The nanobody covered a largely helical surface of VapC, a bacterial tRNA(fMet)-specific endonuclease, where leucines, a valine, an isoleucine and a tryptophan lay among charged and polar side chains. All structures and binding outcomes described here were computational predictions, and none was measured.

Target sequence: MKLLIDANVLLDVLQNREPHVQSSSVVWKLCETEKAKGYVSALTFANLVYIMRKELEPKKIKETLDALSLIFEFSDFNVSDLTHAAELEWDDFEDALQSVTAERVHADYIITRNVRDFTKSKVVAFTPSELIARI

Starting nanobody sequence: EVQLVESGGGLVQPGGSLTLSCAASGSDSLILAMAWYRQAPGKKRELVAEINFIGSTKYMDSVKGRFTISRDNAKNSVYLQMNSLRAEDTAVYYCAARTLSRDDLLGDHWGQGTLVTVSS

Computed backbone of the complex, before any changes:
């Protein structure tokens, strides 16, 4: 089972965000134990670094990203992904880019707390709780 | 592996104060959050207070204004300042930590607990 993991699911665990942290942690554990293959876009990677830089020194950030790389697979994006996302004409370009990335990596689902933002996506979006209920 | 060592529990009179300490050791893990839980006899374990690595805090309603959680990142330590203690605060208090590391990935860790008794 291949998942595209949206930033908010990652941040739920990194920042211990209640009430979401419990269900988002189950998704992390599915990826950690290889019961699912979790993809994280390069856009999400950059956003995580931006957040971590506020509190962590560069060495600790690198160690943290190394650990995340053992749990998740970071997926590149290229000019073609950007062009395809722009052609979708979604109000939120970043969500469109996540949807295009999910298609390119052949994800079965997008996992996000904001499923309404992905109603136009070819790849179906679920919340962490919705995914857990299906497995 | 991360180990959590609690201290500061004891017997105190109603209206008194205690400071609990919890030190994390044994790893270069990122500590995502540290928390205090408590469990009174016959009750479920409940979250008392937590603090994450960006400094955001959360408290159970019954302790707001009386308890303060804080951290010292240099010592990898978390503290619970408990003021205006009441009999219903009597419990075993547990330190907990959520960590992320290369060796253990996402981990949850618990201390052994420290007893707080509030008795007249």
């Amino acid at each position: 089972m291949k998942l595209l993991i949206d930033a908010n699911v990652l941040l739920d665990v990194l920042q211990n965000r209640e009430p979401h942290v419990q269900s988002s942690s189950v998704v992390w554990k599915l990826c950690e134990t290889e019961k699912a293959k979790g993809y994280v876009s390069a856009l999400t990677f950059a956003n995580l670094v931006y957040i971590m830089r506020k509190e962590l020194e560069p060495k600790k950030i690198k160690e943290t990203l190394d650990a995340l790389s053992l749990i998740f697979e970071f997926s590149d994006f290229n000019v073609s992904d950007l062009t395809h996302a722009a052609e979708l004409e979604w109000d939120d370009f970043e969500d469109a880019l996540q949807s295009v990335t999910a298609e390119r990596v052949h994800a079965d689902y997008i996992i996000t707390r904001n499923v309404r933002d992905f109603t136009k996506s070819k790849v179906v979006a679920f919340t962490p709780s919705e995914l857990i209920a299906r497995i | 592996e991360v180990q959590l060592v609690e201290s500061g529990g004891g017997l105190v009179q109603p209206g008194g104060s205690l400071t609990l300490s919890c030190a994390a050791s044994g790893s270069d893990s990122l500590i995502l959050a540290m928390a205090w839980y408590r469990q009174a006899p016959g009750k479920k374990r409940e979250l008392v207070a937590e603090i994450n690595f960006i400094g955001s805090t959360k408290y159970m309603d019954s302790v707001k204004g009386r308890f303060t959680i804080s951290r010292d990142n240099a010592k990898n330590s978390v503290y619970l300042q408990m003021n205006s203690l009441r009999a219903e605060d009597t419990a075993v208090y547990y330190c907990a930590a959520r960590t992320l590391s290369r060796d253990d990935l996402l981990g949850d860790h618990w201390g052994q607990g420290t007893l707080v008794t509030v008795s007249s």

Residues are numbered sequentially along each chain, without an antibody numbering scheme. Each mutant was built on and compared with the template, meaning the best design up to that point. All substitutions were in the binder's three recognition loops, CDR1 to CDR3.

## Mutant 1: Leu100Phe and Leu106Trp

Together, Leu100Phe and Leu106Trp in CDR3 were predicted to destabilize the complex greatly. In the template, Leu100 rested on the target's Trp28, Ala67 and Leu68, and Leu106 on its Val13, Trp28 and Lys29. The mutant could not be placed reliably, leaving its contacts unknown. Aromatic rings may have crowded the space around Trp28, but neither substitution could be blamed individually.

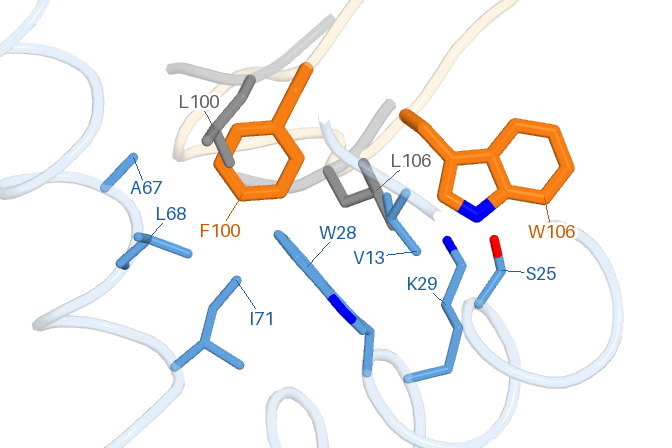
Leu100Phe and Leu106Trp are shown near target Val13, Trp28, Ala67 and Leu68, with old side chains gray, new ones orange and target residues blue. Only one of the repeated predictions is pictured each time, with dashes for its possible hydrogen bonds; only those that persist from model to model count as bonds in the text.

## Mutant 2: Leu106Gly

Leu106Gly alone brought a large predicted destabilization. Besides its side-chain packing, Leu106 had made backbone hydrogen bonds to target Lys29 and Glu32. No dependable binding geometry emerged for glycine, which removes the hydrophobic side chain and may also have loosened the backbone that made those bonds.

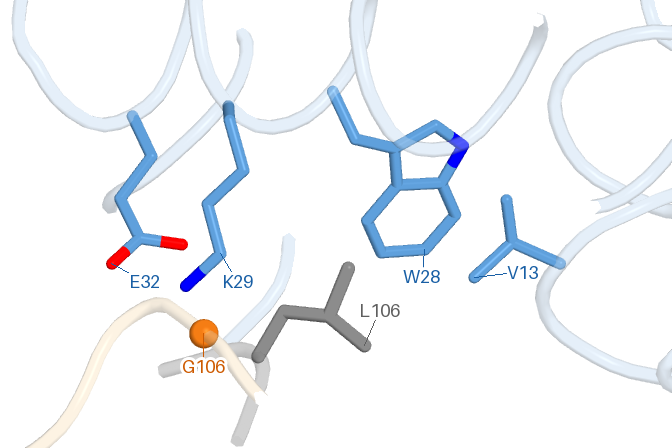
Leu106Gly is overlaid on the template's pose beside target Val13, Trp28, Lys29 and Glu32.

## Mutant 3: Leu106Ile

The substitution Leu106Ile was predicted to destabilize the complex. Isoleucine still touched target Trp28, but lost the packing against Val13 and Lys29 and the backbone hydrogen bonds, while contacts shifted elsewhere too. The two isomers are similarly hydrophobic, so shape probably mattered: isoleucine branches closer to the backbone.

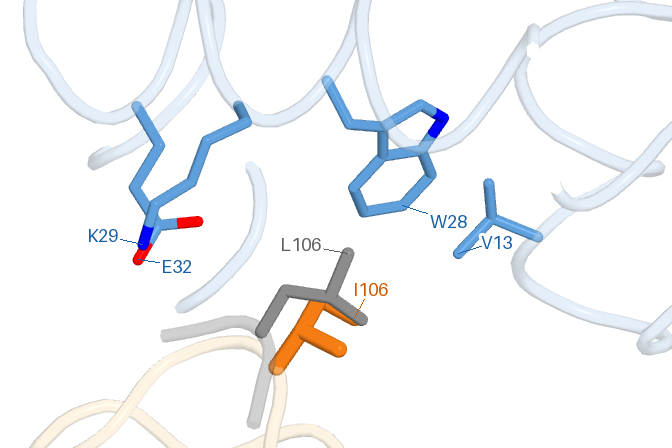
Leu106Ile is shown among target Val13, Trp28, Lys29 and Glu32.

## Mutant 4: Leu30Ser and Asn52Leu

Pairing Leu30Ser in CDR1 with Asn52Leu in CDR2 was predicted to destabilize the complex severely. Leu30 had lain against target Leu56, Lys60 and Thr64, while Asn52 hydrogen-bonded to the backbone of target Gln15. Serine offers little nonpolar surface and a leucine side chain cannot hydrogen-bond, so either loss could have contributed, though the mutant's placement was too uncertain to tell.

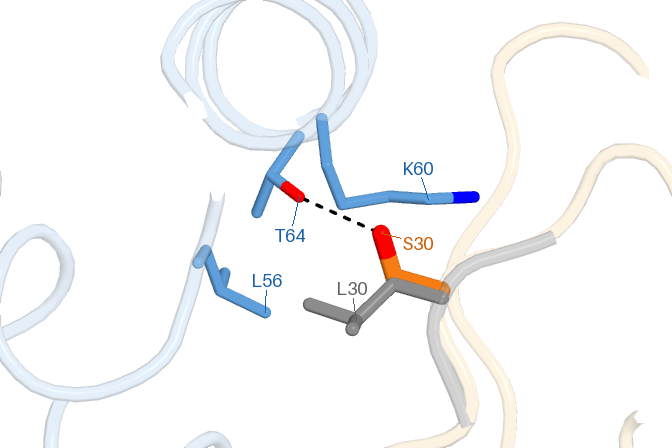
Leu30Ser is shown with target Leu56, Lys60 and Thr64.

## Mutant 5: Ala33Thr

Ala33Thr, in CDR1, was predicted to stabilize the complex, and this mutant became the template. Threonine lay against Asn16 in a target loop, as alanine had. Elsewhere, binder Leu32 lost contact with target Val13, and binder Arg102 with target Ala67. A larger side chain may have filled the space beside Asn16 better, but the contacts did not clearly explain the gain.

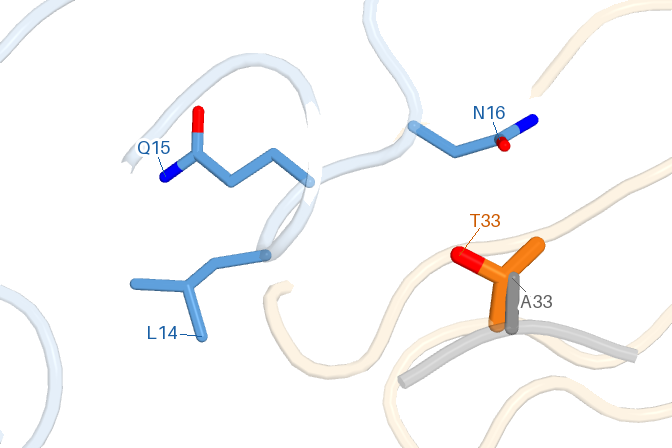
Ala33Thr is shown beside target Leu14, Gln15 and Asn16.

## Mutant 6: Phe53Val and Arg98Asp

With Phe53Val in CDR2 and Arg98Asp in CDR3, the prediction was a strongly destabilized complex. Phe53 had covered a hydrophobic patch formed by target Leu14, Met52 and Leu56, and Arg98 had hydrogen-bonded to target Ser25. The new contacts could not be assigned. Valine plausibly covered less of the patch, and the short, oppositely charged aspartate may not have reached Ser25.

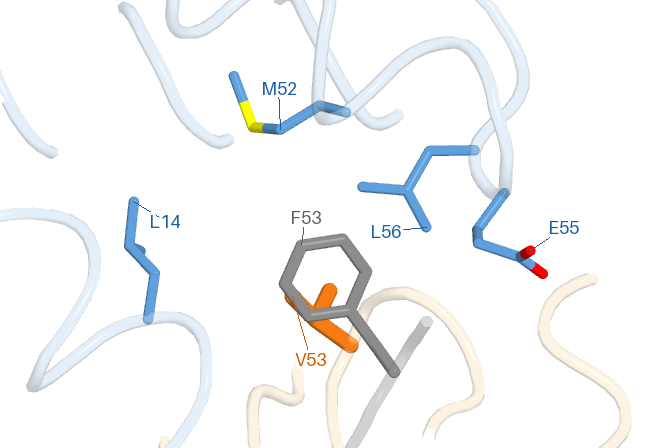
Phe53Val is shown with target Leu14, Met52, Glu55 and Leu56.

## Mutant 7: Leu30Asp and Leu100Val

Leu30Asp combined with Leu100Val was predicted to destabilize the complex by a wide margin. The template's Leu30 contacted target Leu56, Lys60 and Thr64, and its Leu100 contacted Ala67 and Leu68. Burying aspartate costs favorable interactions with water, while valine has less reach than leucine. Both explanations remained conjecture without a trustworthy structure for the mutant.

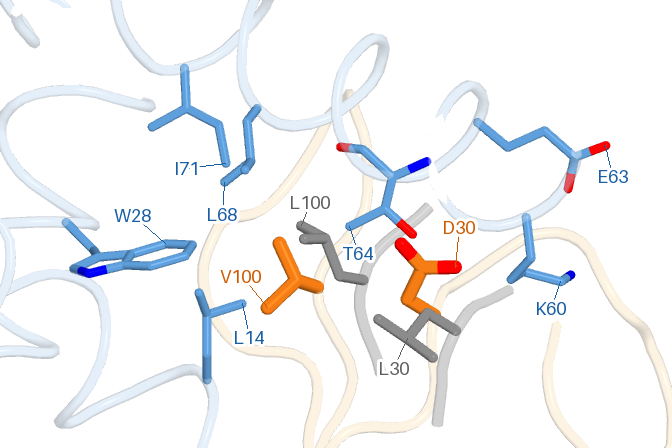
Leu30Asp and Leu100Val are overlaid on the template's pose near target Trp28, Lys60, Thr64 and Leu68.

## Mutant 8: Thr33Leu

Thr33Leu left the predicted stability about the same, so the template kept threonine. Leucine maintained the contact with target Asn16, and binder Arg102 regained its contact with target Ala67. Because leucine has no hydroxyl, the comparison suggested that threonine's advantage over alanine came from bulk rather than hydrogen bonding.

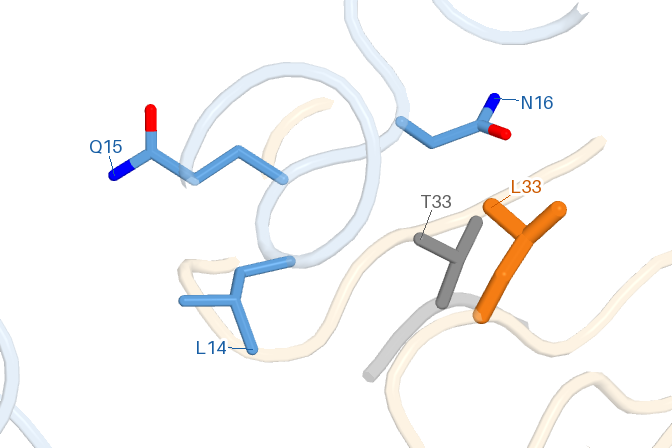
Thr33Leu is shown beside target Leu14, Gln15 and Asn16.

## Mutant 9: Arg98Met and Leu106Met

A large destabilization was predicted for Arg98Met together with Leu106Met. Arg98 had supplied the hydrogen bond to target Ser25, and Leu106 had nestled against target Val13 and Trp28. Methionine lacks arginine's hydrogen-bond donors and leucine's branched shape. Either difference might have mattered, but the mutant's position on VapC was unresolved.

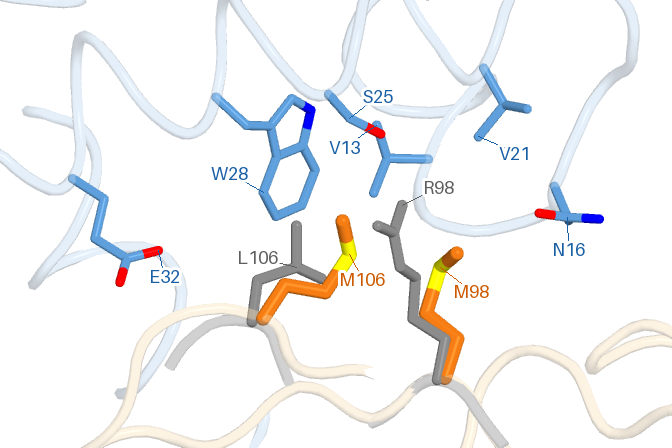
Arg98Met and Leu106Met are overlaid on the template's pose near target Val13, Ser25, Trp28 and Glu32.

## Mutant 10: Leu105Asp

Leu105Asp, in CDR3, was predicted to destabilize the complex greatly. Leucine had leaned on target Leu70, Ile71 and Glu32, and no reliable arrangement was found for its replacement. Aspartate probably suited this site poorly on two counts, removing hydrophobic contact and bringing a negative charge near that of Glu32.

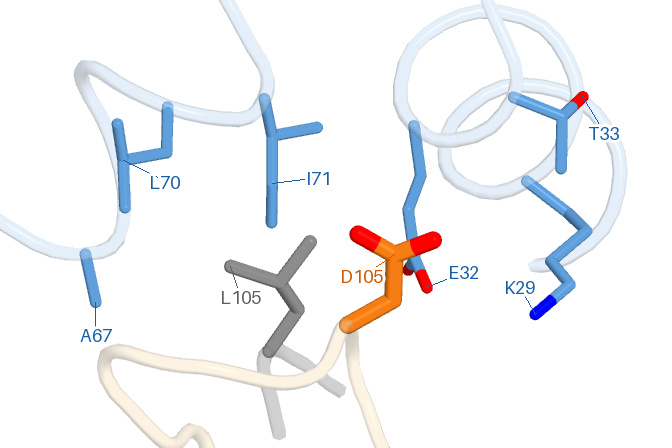
Leu105Asp is overlaid on the template's pose beside target Glu32, Leu70 and Ile71.

## Mutant 11: Glu50Ser

The CDR2 substitution Glu50Ser was predicted to stabilize the complex and joined Thr33 in the template. Glutamate had hydrogen-bonded to target Asn16, but also sat near the negatively charged target Glu18. Serine only grazed Asn16, and binder Lys58 came into contact with Glu18. Relief of charge repulsion seemed to outweigh the lost hydrogen bond.

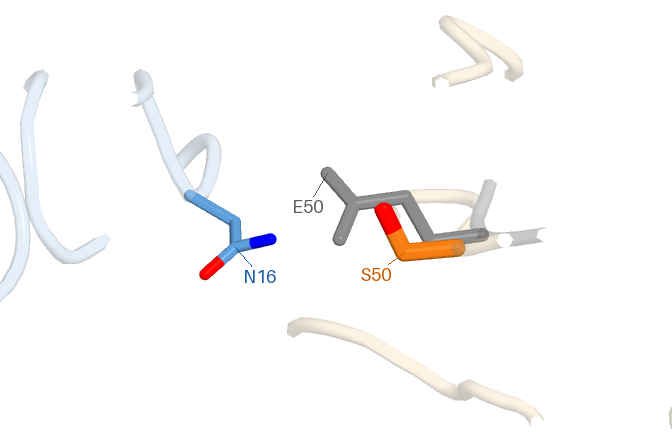
Glu50Ser is shown next to target Asn16.

## Mutant 12: Leu106Met

On its own, Leu106Met was predicted to destabilize the complex. Methionine kept the contact with target Trp28 and the backbone hydrogen bond to Lys29, and added a backbone bond to Glu32. Like isoleucine, however, it lost the packing against Val13 and Lys29, which suggested that backbone bonds could not make up for a poorer side-chain fit.

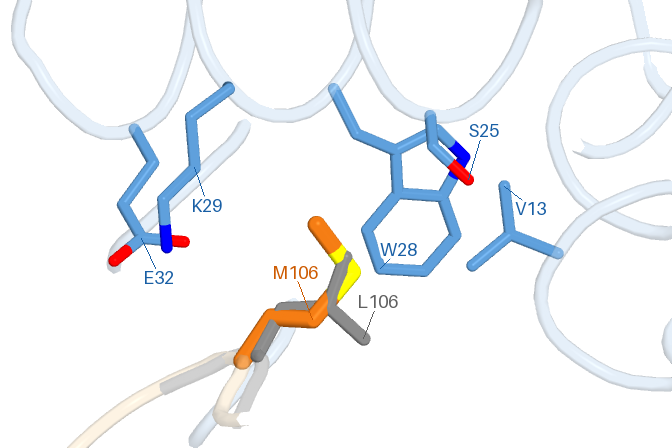
Leu106Met is shown among target Val13, Trp28, Lys29 and Glu32.

## Mutant 13: Ser101Gly and Leu106Ala

Introducing Ser101Gly and Leu106Ala into CDR3 gave a severe predicted destabilization. Ser101 had merely brushed target Ala67, whereas Leu106 had engaged Val13, Trp28 and Lys29. The mutant's own contacts were uncertain. Shortening Leu106 was the likelier cause, given the result for Leu106Gly, though extra flexibility from Gly101 could not be excluded.

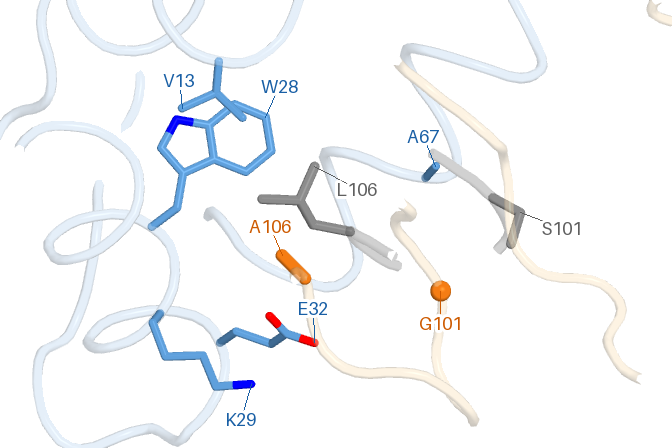
Ser101Gly and Leu106Ala are shown with target Val13, Trp28, Lys29 and Ala67.

## Mutant 14: Leu32Phe and Arg102Gln

Leu32Phe in CDR1 and Arg102Gln in CDR3 were jointly predicted to destabilize the complex sharply. Leu32 had touched target Leu14, and Arg102 had formed a salt bridge with target Asp66. Phenylalanine may have been too bulky, and neutral glutamine cannot form that ion pair. The mutant yielded no dependable pose, and the two effects could not be separated.

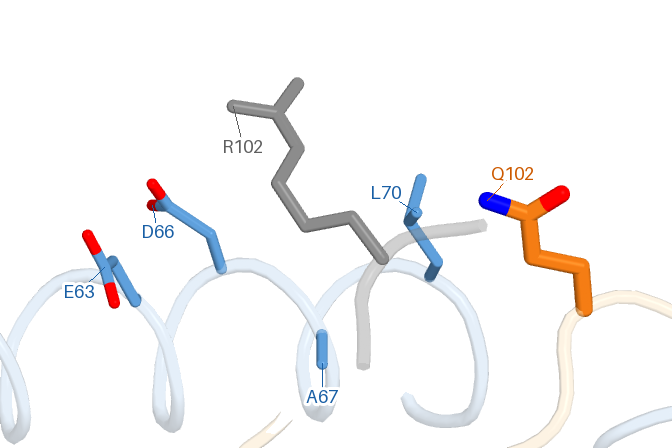
Arg102Gln is overlaid on the template's pose near target Glu63, Asp66, Ala67 and Leu70.

## Mutant 15: Phe53Leu

For Phe53Leu, the prediction was a destabilized complex. Both the old and new side chains contacted target Leu56, so the contacts alone did not account for the difference. The broad aromatic ring may have covered this hydrophobic area more fully, an idea also consistent with the earlier mutant containing Phe53Val.

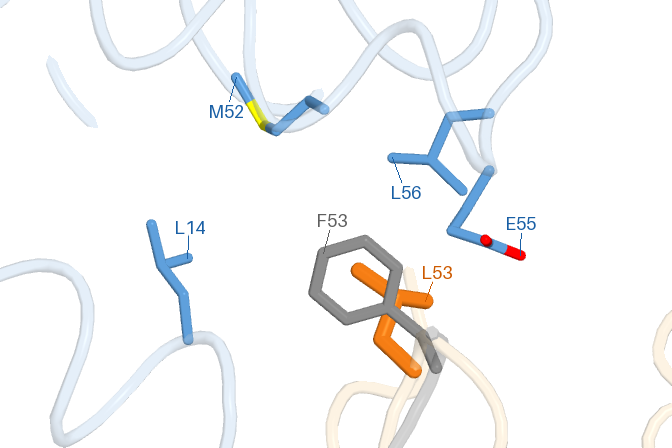
Phe53Leu is shown with target Leu14, Met52, Glu55 and Leu56.

## Mutant 16: Ile54His and Leu106Tyr

Ile54His in CDR2, accompanied by Leu106Tyr, was predicted to destabilize the complex strongly. Ile54 had rested against target Gln15 and Glu55, and Leu106 against Val13, Trp28 and Lys29. The mutant could not be positioned with confidence. Tyrosine may have overfilled the leucine's site, as suspected for tryptophan, but the more polar histidine could also have contributed.

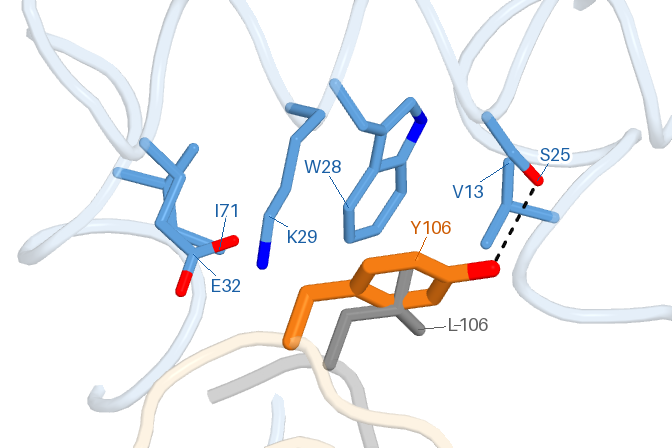
Leu106Tyr is shown among target Val13, Trp28, Lys29 and Glu32.

## Mutant 17: Asp28Ile and Arg102Leu

Asp28Ile in CDR1 and Arg102Leu in CDR3 were together predicted to stabilize the complex, and both were kept. Residue 28 only skimmed target Lys60 and Glu63, before and after. Leu102 gave up the salt bridge but lay against target Asp66 and Ala67. Binder Ser29 gained a backbone hydrogen bond to Lys60 and contact with Glu63, while binder Leu30 lost contact with Lys60.

Removing a negative charge near Glu63 may have let CDR1 settle, or leucine may have fitted the helix better than arginine. Neither substitution was tested alone, so the gain belonged to the pair.

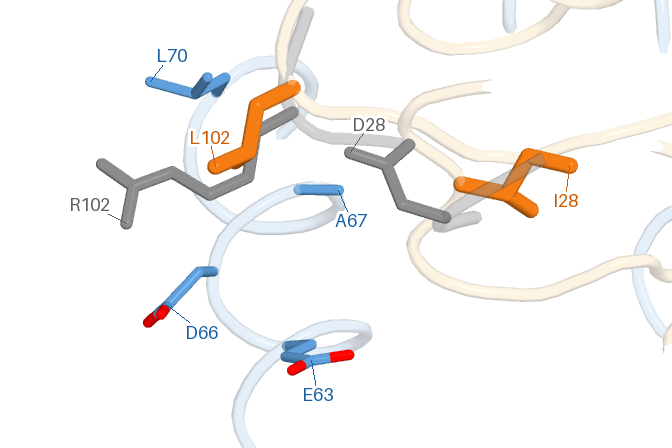
Asp28Ile and Arg102Leu are shown with target Glu63, Asp66, Ala67 and Leu70.

## The best design and what the predictions favored

The best design was mutant 17, carrying Asp28Ile, Ala33Thr, Glu50Ser and Arg102Leu. Its interface was modelled with confidence, and its complex was predicted to be far more stable than that of the starting nanobody.

Final nanobody sequence: EVQLVESGGGLVQPGGSLTLSCAASGSISLILTMAWYRQAPGKKRELVASINFIGSTKYMDSVKGRFTISRDNAKNSVYLQMNSLRAEDTAVYYCAARTLSLDDLLGDHWGQGTLVTVSS

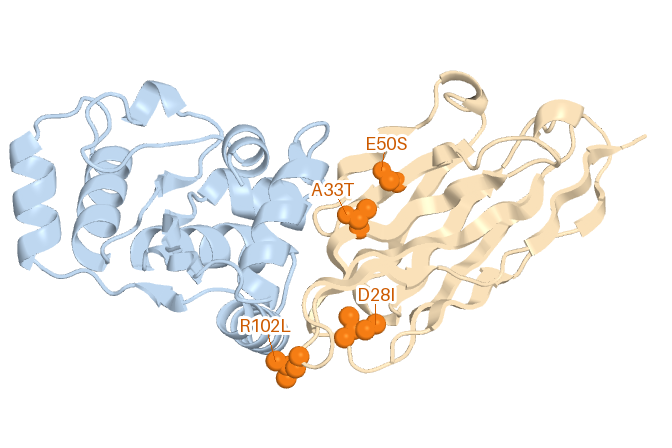
The whole final complex is shown with VapC pale blue, the nanobody pale orange and the side chains that differ from the start as orange spheres.

The predictions favored a binder with closely fitting hydrophobic side chains on the target's helices. The clearest case was Leu106 against target Val13, Trp28 and Lys29, where even isoleucine and methionine fell short. Single substitutions also supported Leu105 against target Leu70 and Ile71, and an aromatic Phe53 over the patch around target Leu56. Binder Leu30, Leu32, Ile54 and Leu100 extended the packing, while Asn52 and Arg98 hydrogen-bonded to target Gln15 and Ser25, respectively, although these positions were only changed in double mutants.

Near the target loop bearing Asn16 and Glu18, the preference was for something larger than alanine at binder position 33 and a small, neutral serine at 50. Hydrophobic residues at 28 and 102 were favored as a pair, even at the cost of a salt bridge. The predictions argued against reshaping Leu106, shrinking Phe53, and placing acidic side chains beside the target's glutamates, particularly at binder positions 50 and 105.